# Mutations in an antibody Fv directed at an XRE family regulator

The target is an XRE family transcriptional regulator from *Limosilactobacillus reuteri*.

Target sequence: MSKISNYLRNRRKELNMNQTQVAKQIKTSNRAISRHESGKRIPKLEALLEYSKIYHVSIYKLVDLRIEDIKEGETNDVNKNS

Starting Fv, with heavy (HC) and light (LC) chains each numbered sequentially: VH: QVQLQESGPGLVKPSETLSLTCTVSGFSISSGNWHWVRQAPGKGLEWLGVIILVELILYNTPFTSRLTISVDTSKNQFSLKLSSVTAADTAVYYCARLHDYEDTHWGQGTLVTVSS VL: EIVLTQSPDFQSVTPKEKVTITCRASQSVDNYLHWYQQKPDQSPKLLIKHASTLASGIPSRFSGSGSGTDFTLTINSLEAEDAATYYCQQTNLLPFTFGQGTKLEIK

Co-folded model of the target and the binder:
């Protein structure tokens, strides 16, 4: 379960925004927003800066969640059979 | 054992460019968040900007037209240039590693005086 | 810009007493509020991160509390080496800002 994906989805809903509105404001595709929120893509730092502006949250909160997800992804990958 | 050291001229003439370099030892610059902070004599701390994980550079709003922060990973250094300086820019300038949240490190600071 | 207002600006304190310093933010900074200590002619030193987490190597007589807009730094049983200027800093919204500082002196 991705921490950044859950946070971004929940924050968007708290602000009563749909994914199209967010995509338009940060100048990206609905697909990118959907992949960030489903955990299929960990957002790049530039995307997190735009989320921080739109969602009125600290960039450091988002950076911390991203770092946690990267560390958990590395642990899960080590445990997977190849 | 992480150490930060500011270097650069201590005296700058009005209208010229203030230029400082922070040399980092004991830690890779690629793994941290690196700040410039200044303190005018007898005054409080003023945040200037940050480099986040060598990917994102953010500036304090009043400085966006005059301030450039850059990084040189091969030298493990990051730098500050402030153009068109006035006496109001006289301050002790600190480089710092902040918001790694387990450890913080500050340089010792360097006084830059803007004077004719 | 988020303005951080500290109180008091200055305080003269007897050793062993409890000291309370406040920081009020002009709008919510969640828990992205940090406390620094700065002694004369020295660099600032982190005391408290994220409102209430004690930084590594900081004596347990220091503590922090609060969230949102109202924050407190507490020094239980003041020591002579605690004479310094204390700053709060917020990192919730750009630009990051510092409070104006609180100077503590020992009587």
């Amino acid at each position: 379960m991705s921490k950044i994906s859950n946070y971004l989805r929940n924050r968007r809903k708290e602000l009563n925004m749909n994914q199209t509105q967010v995509a338009k404001q940060i100048k990206t595709s609905n697909r990118a927003i959907s992949r960030h929120e489903s955990g299929k893509r960990i957002p790049k730092l530039e995307a997190l800066l735009e989320y921080s502006k739109i969602y009125h949250v600290s960039i450091y909160k988002l950076v911390d969640l991203r770092i946690e997800d990267i560390k958990e992804g590395e642990t899960n990958d080590v445990n997977k059979n190849s | 054992q992480v150490q930060l050291q500011e270097s650069g001229p201590g005296l700058v003439k009005p209208s010229e460019t203030l230029s400082l370099t922070c040399t980092v030892s004991g830690f890779s610059i690629s793994s941290g968040n690196w700040h410039w902070v200044r303190q005018a004599p007898g005054k409080g701390l003023e945040w200037l900007g940050v480099i986040i994980l060598v990917e994102l550079i953010l500036y304090n709003t009043p400085f966006t037209s005059r301030l450039t922060i850059s990084v040189d990973t091969s030298k493990n250094q990051f730098s500050l240039k402030l153009s068109s300086v006035t006496a109001a820019d006289t301050a002790v300038y600190y480089c710092a590693r902040l918001h790694d949240y387990e450890d913080t490190h500050w340089g010792q600071g360097t006084l830059v005086t803007v004077s004719s | 810009e988020i303005v951080l207002t500290q109180s008091p600006d200055f305080q003269s304190v007897t050793p062993k007493e409890k000291v309370t310093i406040t920081c009020r933010a002009s709008q919510s900074v969640d828990n992205y509020l940090h406390w620094y200590q700065q002694k004369p002619d020295q660099s600032p030193k982190l005391l408290i991160k994220h409102a209430s987490t004690l930084a590594s190597g900081i004596p347990s007589r220091f503590s922090g509390s609060g969230s949102g807009t109202d924050f407190t730094l507490t020094i239980n049983s003041l020591e002579a080496e605690d004479a310094a200027t204390y700053y709060c800093q917020q990192t919730n919204l750009l630009p990051f800002t510092f409070g104006q500082g609180t100077k503590l002196e020992i009587k």

All structures and outcomes below are computed predictions, plausible but unverified by measurement.

## HC L56P and LC N92F

The first mutant alters CDR-H2 and CDR-L3 of the starting design, which cannot be placed reliably on the target. The predicted effect is a looser hold. The mutant has no dependable pose either, so contacts cannot explain the loss, and the start remains the working design.

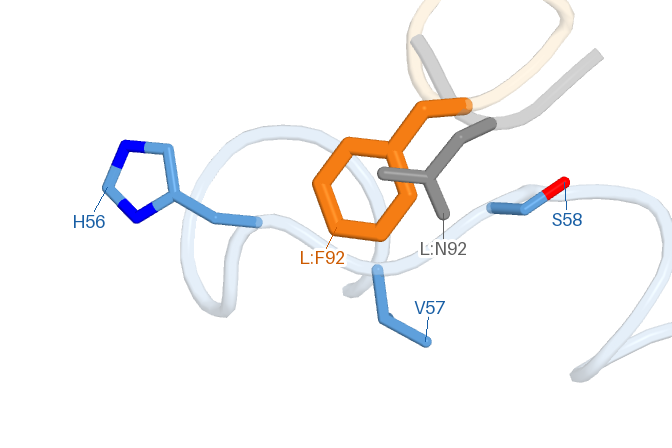
LC N92F near target H56, V57 and S58, with the old side chain gray, the new one orange and target residues blue. Here and below, any dashes link polar atoms that lie close in one sampled model; some don't hold up in repeat predictions, and the text doesn't count them.

## HC I52A and LC N92E

If HC I52 in CDR-H2 is trimmed to alanine and LC N92 made acidic, the target is expected to find the antibody a looser partner. With the binding mode still unresolved, the cause is unknown. Neither mutation is kept.

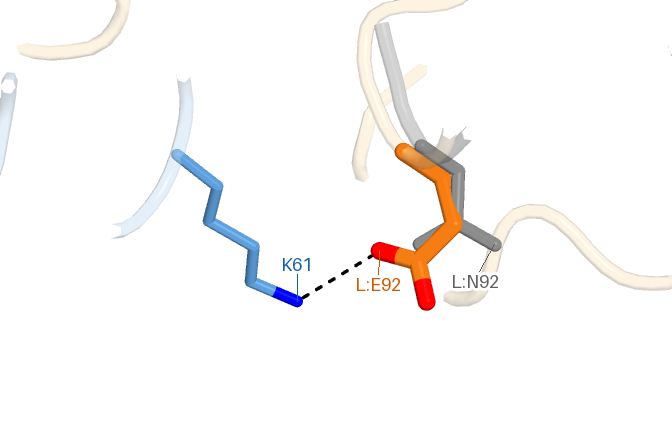
LC N92E near target K61, with the old binder laid onto the new pose.

## HC E55W and LC T91V

Two polar residues, in CDR-H2 and CDR-L3, become hydrophobic. This mutant is predicted to bind less avidly than the working design. The added nonpolar surface yields no settled interface to interpret, and both mutations are dropped.

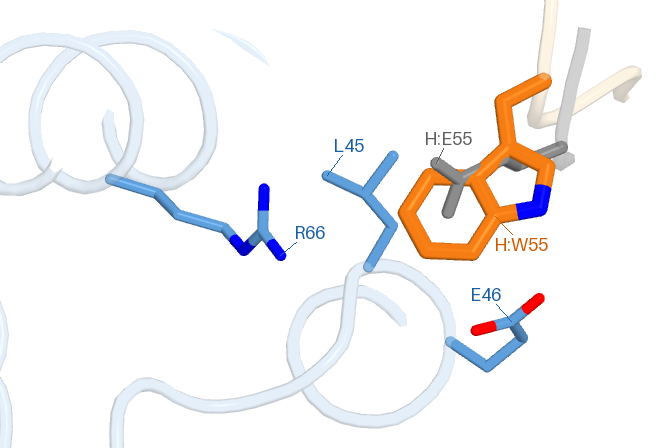
HC E55W beside target L45, E46 and R66.

## HC L58K and LC F96M

Lysine enters CDR-H2, and methionine replaces an aromatic ring in CDR-L3. In this mutant, modelled recognition of the target is about the same. Its placement remains uncertain, so the tie says little about either position, and the working design stands.

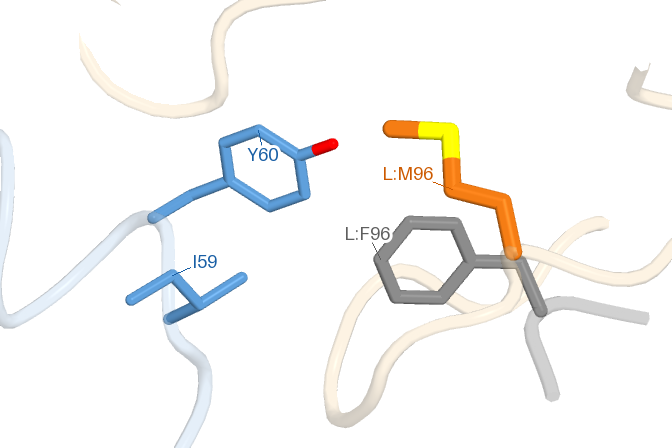
LC F96M beside target I59 and Y60.

## HC N33F

Phenylalanine replaces HC N33, a CDR-H1 residue with no assignable contacts. The computed hold on the target is tighter. The antibody now adopts a defined pose, with HC F33 resting against target Y60 and V63. A ring probably suits this aromatic and aliphatic patch better than a small polar amide does. HC F33 enters the working design.

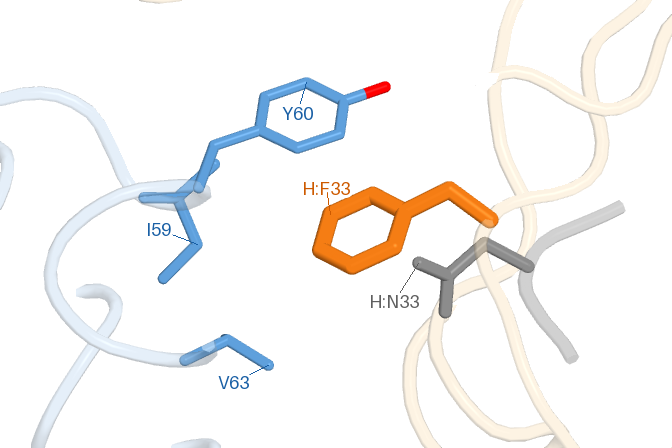
HC N33F among target I59, Y60 and V63.

## HC F33M, LC L94I and LC F96Y

HC F33 lies against target Y60 and V63, while in CDR-L3, LC L94 grazes target L49 and LC F96 covers target I59 and Y60. If all three are replaced, the antibody is predicted to become a far looser partner. The defined pose disappears. Losing one ring or adding a hydroxyl to the other may spoil the hydrophobic fit, but the effects cannot be separated. The set is discarded.

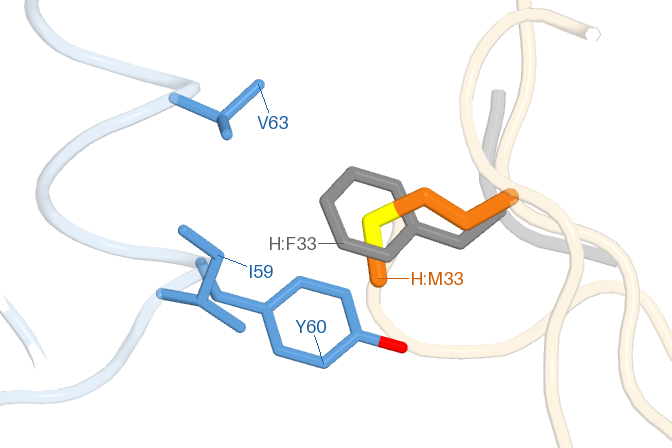
HC F33M with target I59, Y60 and V63, the mutant laid onto the earlier design's pose.

## HC Y101F and LC Y32R

HC Y101 in CDR-H3 touches target Y60, and LC Y32 in CDR-L1 touches target S58 and Y60. The double mutant is expected to bind less avidly than the working design. HC F101 lies against target D64 instead, and LC R32 hydrogen-bonds to target S58. Both positions thus leave target Y60, and a new contact there from HC H99 apparently fails to compensate. Both tyrosines stay.

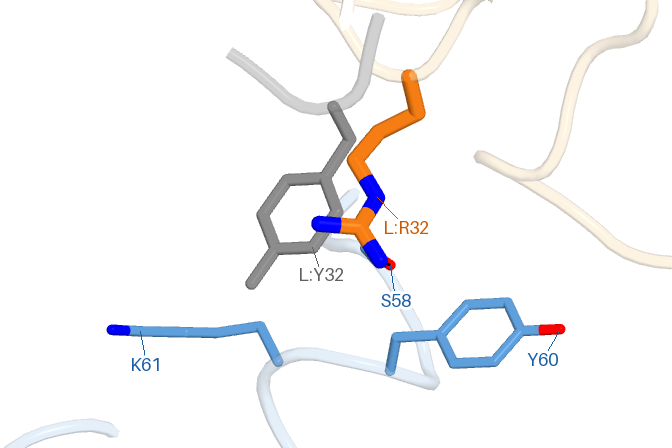
LC Y32R with target S58, Y60 and K61.

## HC L98D and HC D100N

In CDR-H3, HC L98 makes a backbone hydrogen bond to target Y60, and HC D100 sits near the likewise negative target D64. In the mutant, predicted recognition is far better. HC D98 both hydrogen-bonds to and lies against target Y60. HC N100 contacts target Y60 and D64 and hydrogen-bonds to the latter. Exchanging charge repulsion for a hydrogen bond is a plausible cause, although neither mutation is tested alone. Both are carried forward.

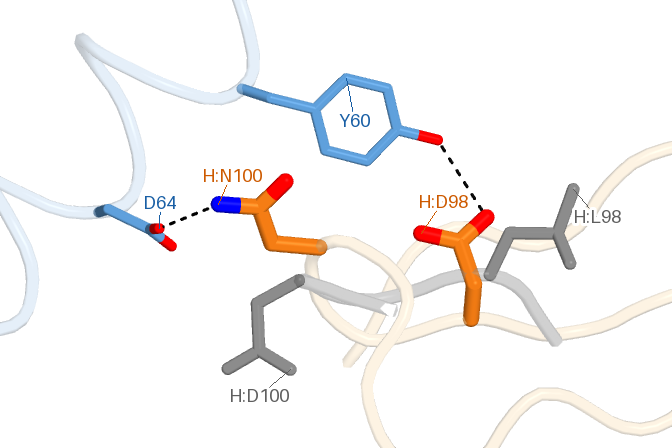
HC D100N and HC L98D with target Y60 and D64.

## HC H99P and HC N100F

This pair replaces HC H99, which only brushes target I67, and HC N100, the partner of target Y60 and D64. The modelled hold is far looser. HC P99 makes no lasting contact, and HC Y101 leaves target Y60. HC F100 reaches target Y60, V63 and I67, but its ring cannot hydrogen-bond to target D64. That missing bond, or proline's constraint on the loop, may be responsible. Neither mutation is retained.

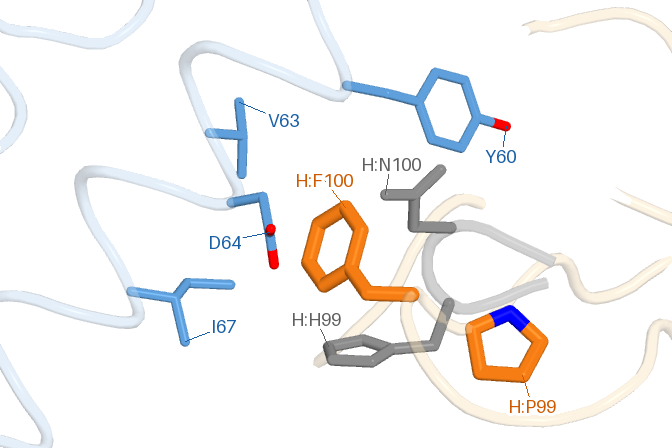
HC N100F and HC H99P with target Y60, V63, D64 and I67.

## HC L58V, HC D98Y and HC Y101A

HC L58 rests on target L49, while HC D98 and HC Y101 both engage target Y60. With these three mutations, the target is expected to find the antibody a much looser partner. HC V58 and HC Y98 only skim those partners, HC A101 has no stable contact, and HC N100 loses its bond to target D64. A rearranged CDR-H3 probably outweighs new contacts with target E46, L49 and V63. The working design is unchanged.

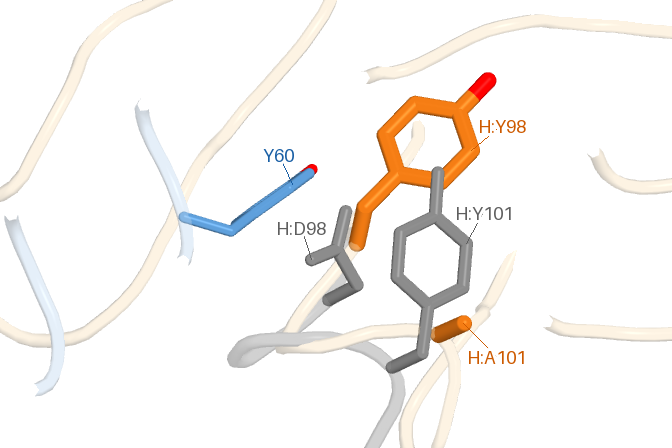
HC D98Y and HC Y101A around target Y60.

## LC T91H

LC T91 hydrogen-bonds through its backbone to target S58 and sits against target Y60. The histidine mutant is predicted to bind less avidly than the working design. Both contacts survive and HC L53 gains target V63, but HC Y101 and LC Y32 lose target Y60, and LC F96 loses target I59. The larger ring may displace its neighbours in a crowded site. Threonine stays.

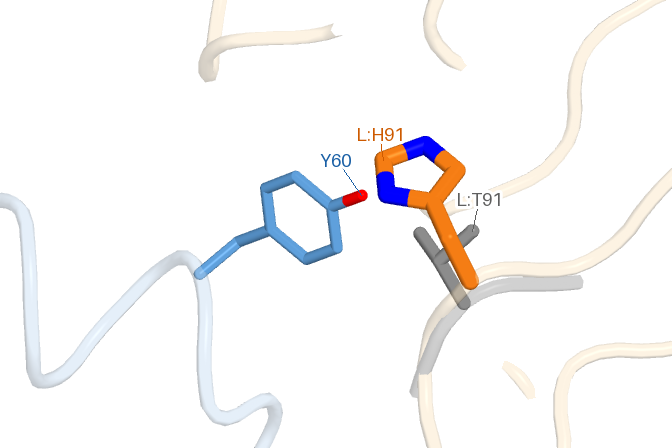
LC T91H beside target Y60.

## HC F33L and LC T91H

The same histidine is now paired with leucine in place of HC F33, the ring on target Y60 and V63. In this mutant, computed recognition is far poorer. HC L33 keeps only target Y60, LC H91 loses the bond to target S58, and HC N100 and HC Y101 come away from target Y60. Gains elsewhere, including a salt bridge from HC E55 to target R66, do not make up the difference. The loss exceeds that of LC T91H alone, suggesting that leucine is a poor substitute for the ring. Both mutations are rejected.

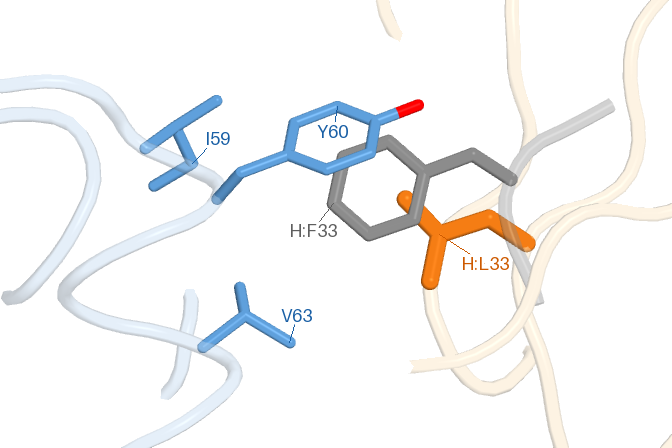
HC F33L among target I59, Y60 and V63.

## LC N92H and LC F96L

LC N92 hydrogen-bonds to the backbone of target S58, and LC F96 covers target I59 and Y60. The predicted effect of replacing both is a far looser hold. LC H92 bonds instead to the backbone of target H56 and leans on target V57, while LC L96 scarcely reaches target Y60. Lost aromatic packing is a likely cause, though it is not isolated. The pair is set aside.

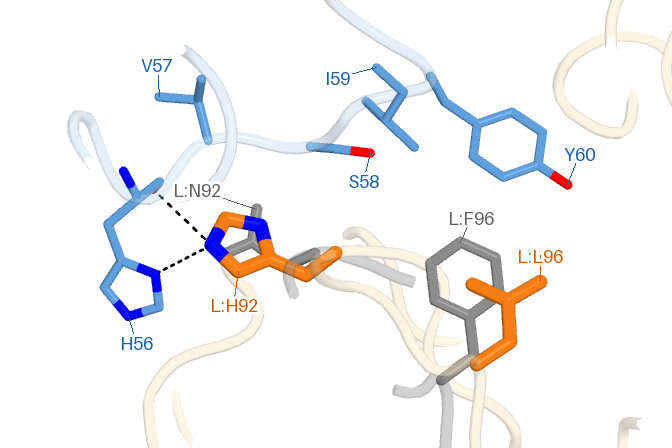
LC N92H and LC F96L along target H56, V57, S58, I59 and Y60.

## HC V54G, LC N31D and LC N92Q

Neither HC V54 in CDR-H2 nor LC N31 in CDR-L1 touches the target consistently, whereas LC N92 bonds to target S58. If all three are mutated, the antibody is expected to be a tighter partner. HC G54 and LC D31 still make no stable contact. LC Q92 bonds to the backbone of target H56 and lies against target V57, and HC L53 gains target V63.

The benefit may come from glutamine's longer reach, or from glycine letting CDR-H2 settle. LC H92 makes the same contacts as LC Q92, which casts further suspicion on LC F96L in the preceding mutant. All three mutations join the working design.

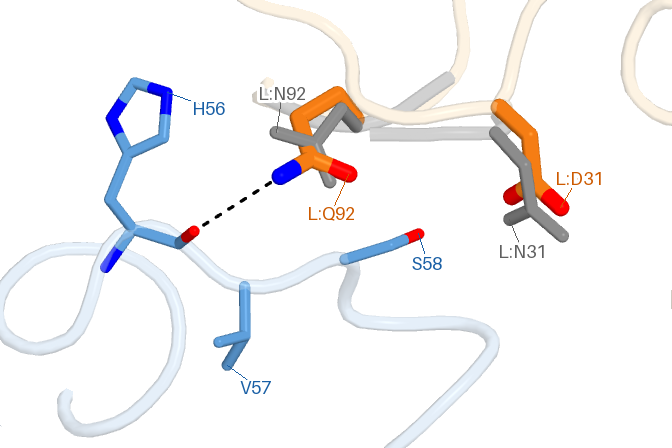
LC N92Q and LC N31D with target H56, V57 and S58.

## HC L56N and HC D98G

HC L56 lies across target L45 and L49, and HC D98 hydrogen-bonds to target Y60. The mutant is predicted to bind about as avidly as the working design. HC N56 keeps both contacts, but HC G98 hardly meets target Y60, and HC Y101 leaves it. New packing on target I59 and L45 may compensate, and the aspartate appears dispensable here. The mutations are not adopted.

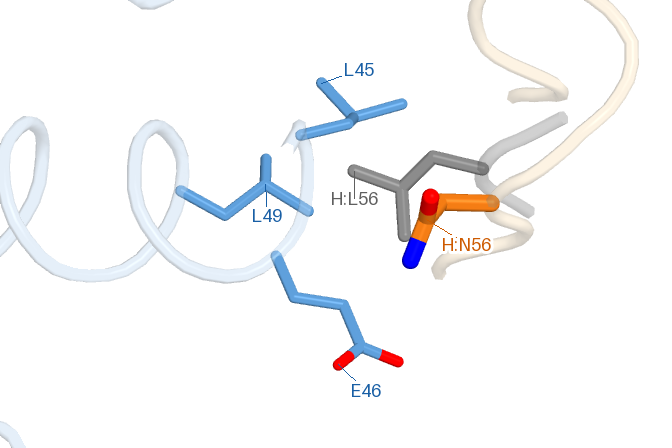
HC L56N beside target L45, E46 and L49.

## HC D98R and LC T91S

HC D98 and LC T91 both contact target Y60, and the threonine's backbone also bonds to target S58. In the mutant, modelled recognition is essentially intact. HC R98 bonds to target Y60 through its backbone, and LC S91 preserves threonine's contacts. HC Y101 and LC Y32 leave target Y60, while HC F33 gains target I59 and LC Q27 gains target H56. Tolerance of this charge reversal hints that the earlier CDR-H3 gain owes more to HC D100N. The working design stands.

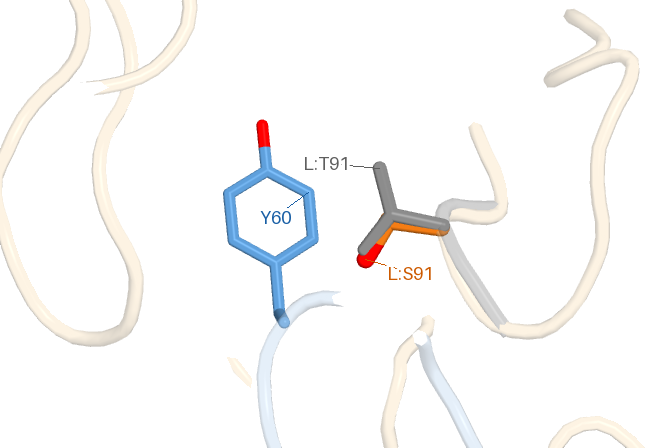
LC T91S beside target Y60.

## HC I52D, HC L56Y and HC D98P

HC I52 lightly touches target L45, I59 and V63, HC L56 rests on target L45 and L49, and HC D98 bonds to target Y60. With all three replaced, the computed hold is far looser. No reliable pose remains to show why. A carboxylate facing hydrophobic residues, a bulky tyrosine or a proline in CDR-H3 could each contribute, and none is kept.

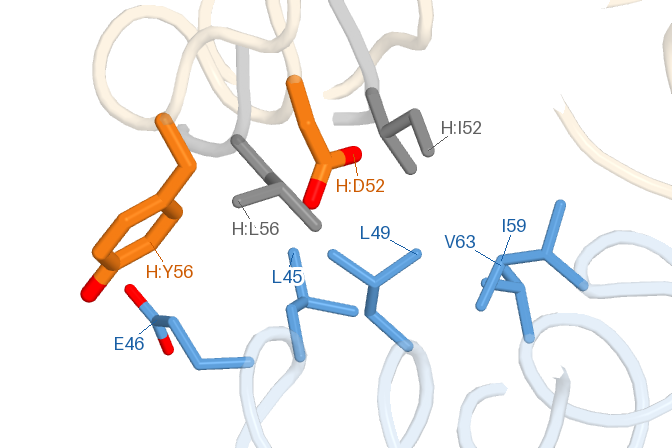
HC L56Y and HC I52D with target L45, E46, L49, I59 and V63, the mutant laid onto the earlier design's pose.

## The resulting design and what the target wants

The best design overall carries HC N33F, HC V54G, HC L98D, HC D100N, LC N31D and LC N92Q. It has a confidently modelled interface and is predicted to bind far better than the start.

Final sequence: VH: QVQLQESGPGLVKPSETLSLTCTVSGFSISSGFWHWVRQAPGKGLEWLGVIILGELILYNTPFTSRLTISVDTSKNQFSLKLSSVTAADTAVYYCARDHNYEDTHWGQGTLVTVSS VL: EIVLTQSPDFQSVTPKEKVTITCRASQSVDDYLHWYQQKPDQSPKLLIKHASTLASGIPSRFSGSGSGTDFTLTINSLEAEDAATYYCQQTQLLPFTFGQGTKLEIK

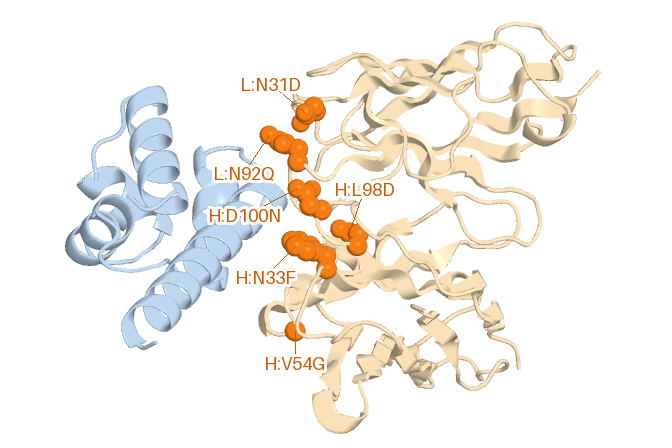
The whole final complex, with the target pale blue, the binder pale orange and side chains that differ from the start as orange spheres.

The predictions favor a binder that surrounds target Y60 and covers its helical neighbours I59 and V63. Phenylalanine at HC 33 has the most direct support, while the case for phenylalanine at LC 96 rests on combined mutations. HC H35 adds a hydrogen bond to target Y60. HC Y101 and LC Y32 also flank that ring, although their contacts with it can be traded for others. LC 91 is best kept small, as threonine or serine.

Opposite target D64, the predictions favor a neutral hydrogen-bonding residue such as HC N100. HC 98 is more permissive, accepting aspartate, glycine or arginine in the combinations tried. On one flank, LC Q92 and its neighbours engage the target loop from H56 to S58 through hydrogen bonds involving backbone atoms. On the other, CDR-H2 leucines cover target L45, L49, V63 and I67.

The predictions argue against removing the central phenylalanines, enlarging LC 91 or placing an acid beside target D64. Every mutant with a new proline in a heavy-chain CDR also fares worse, though always in company with other mutations.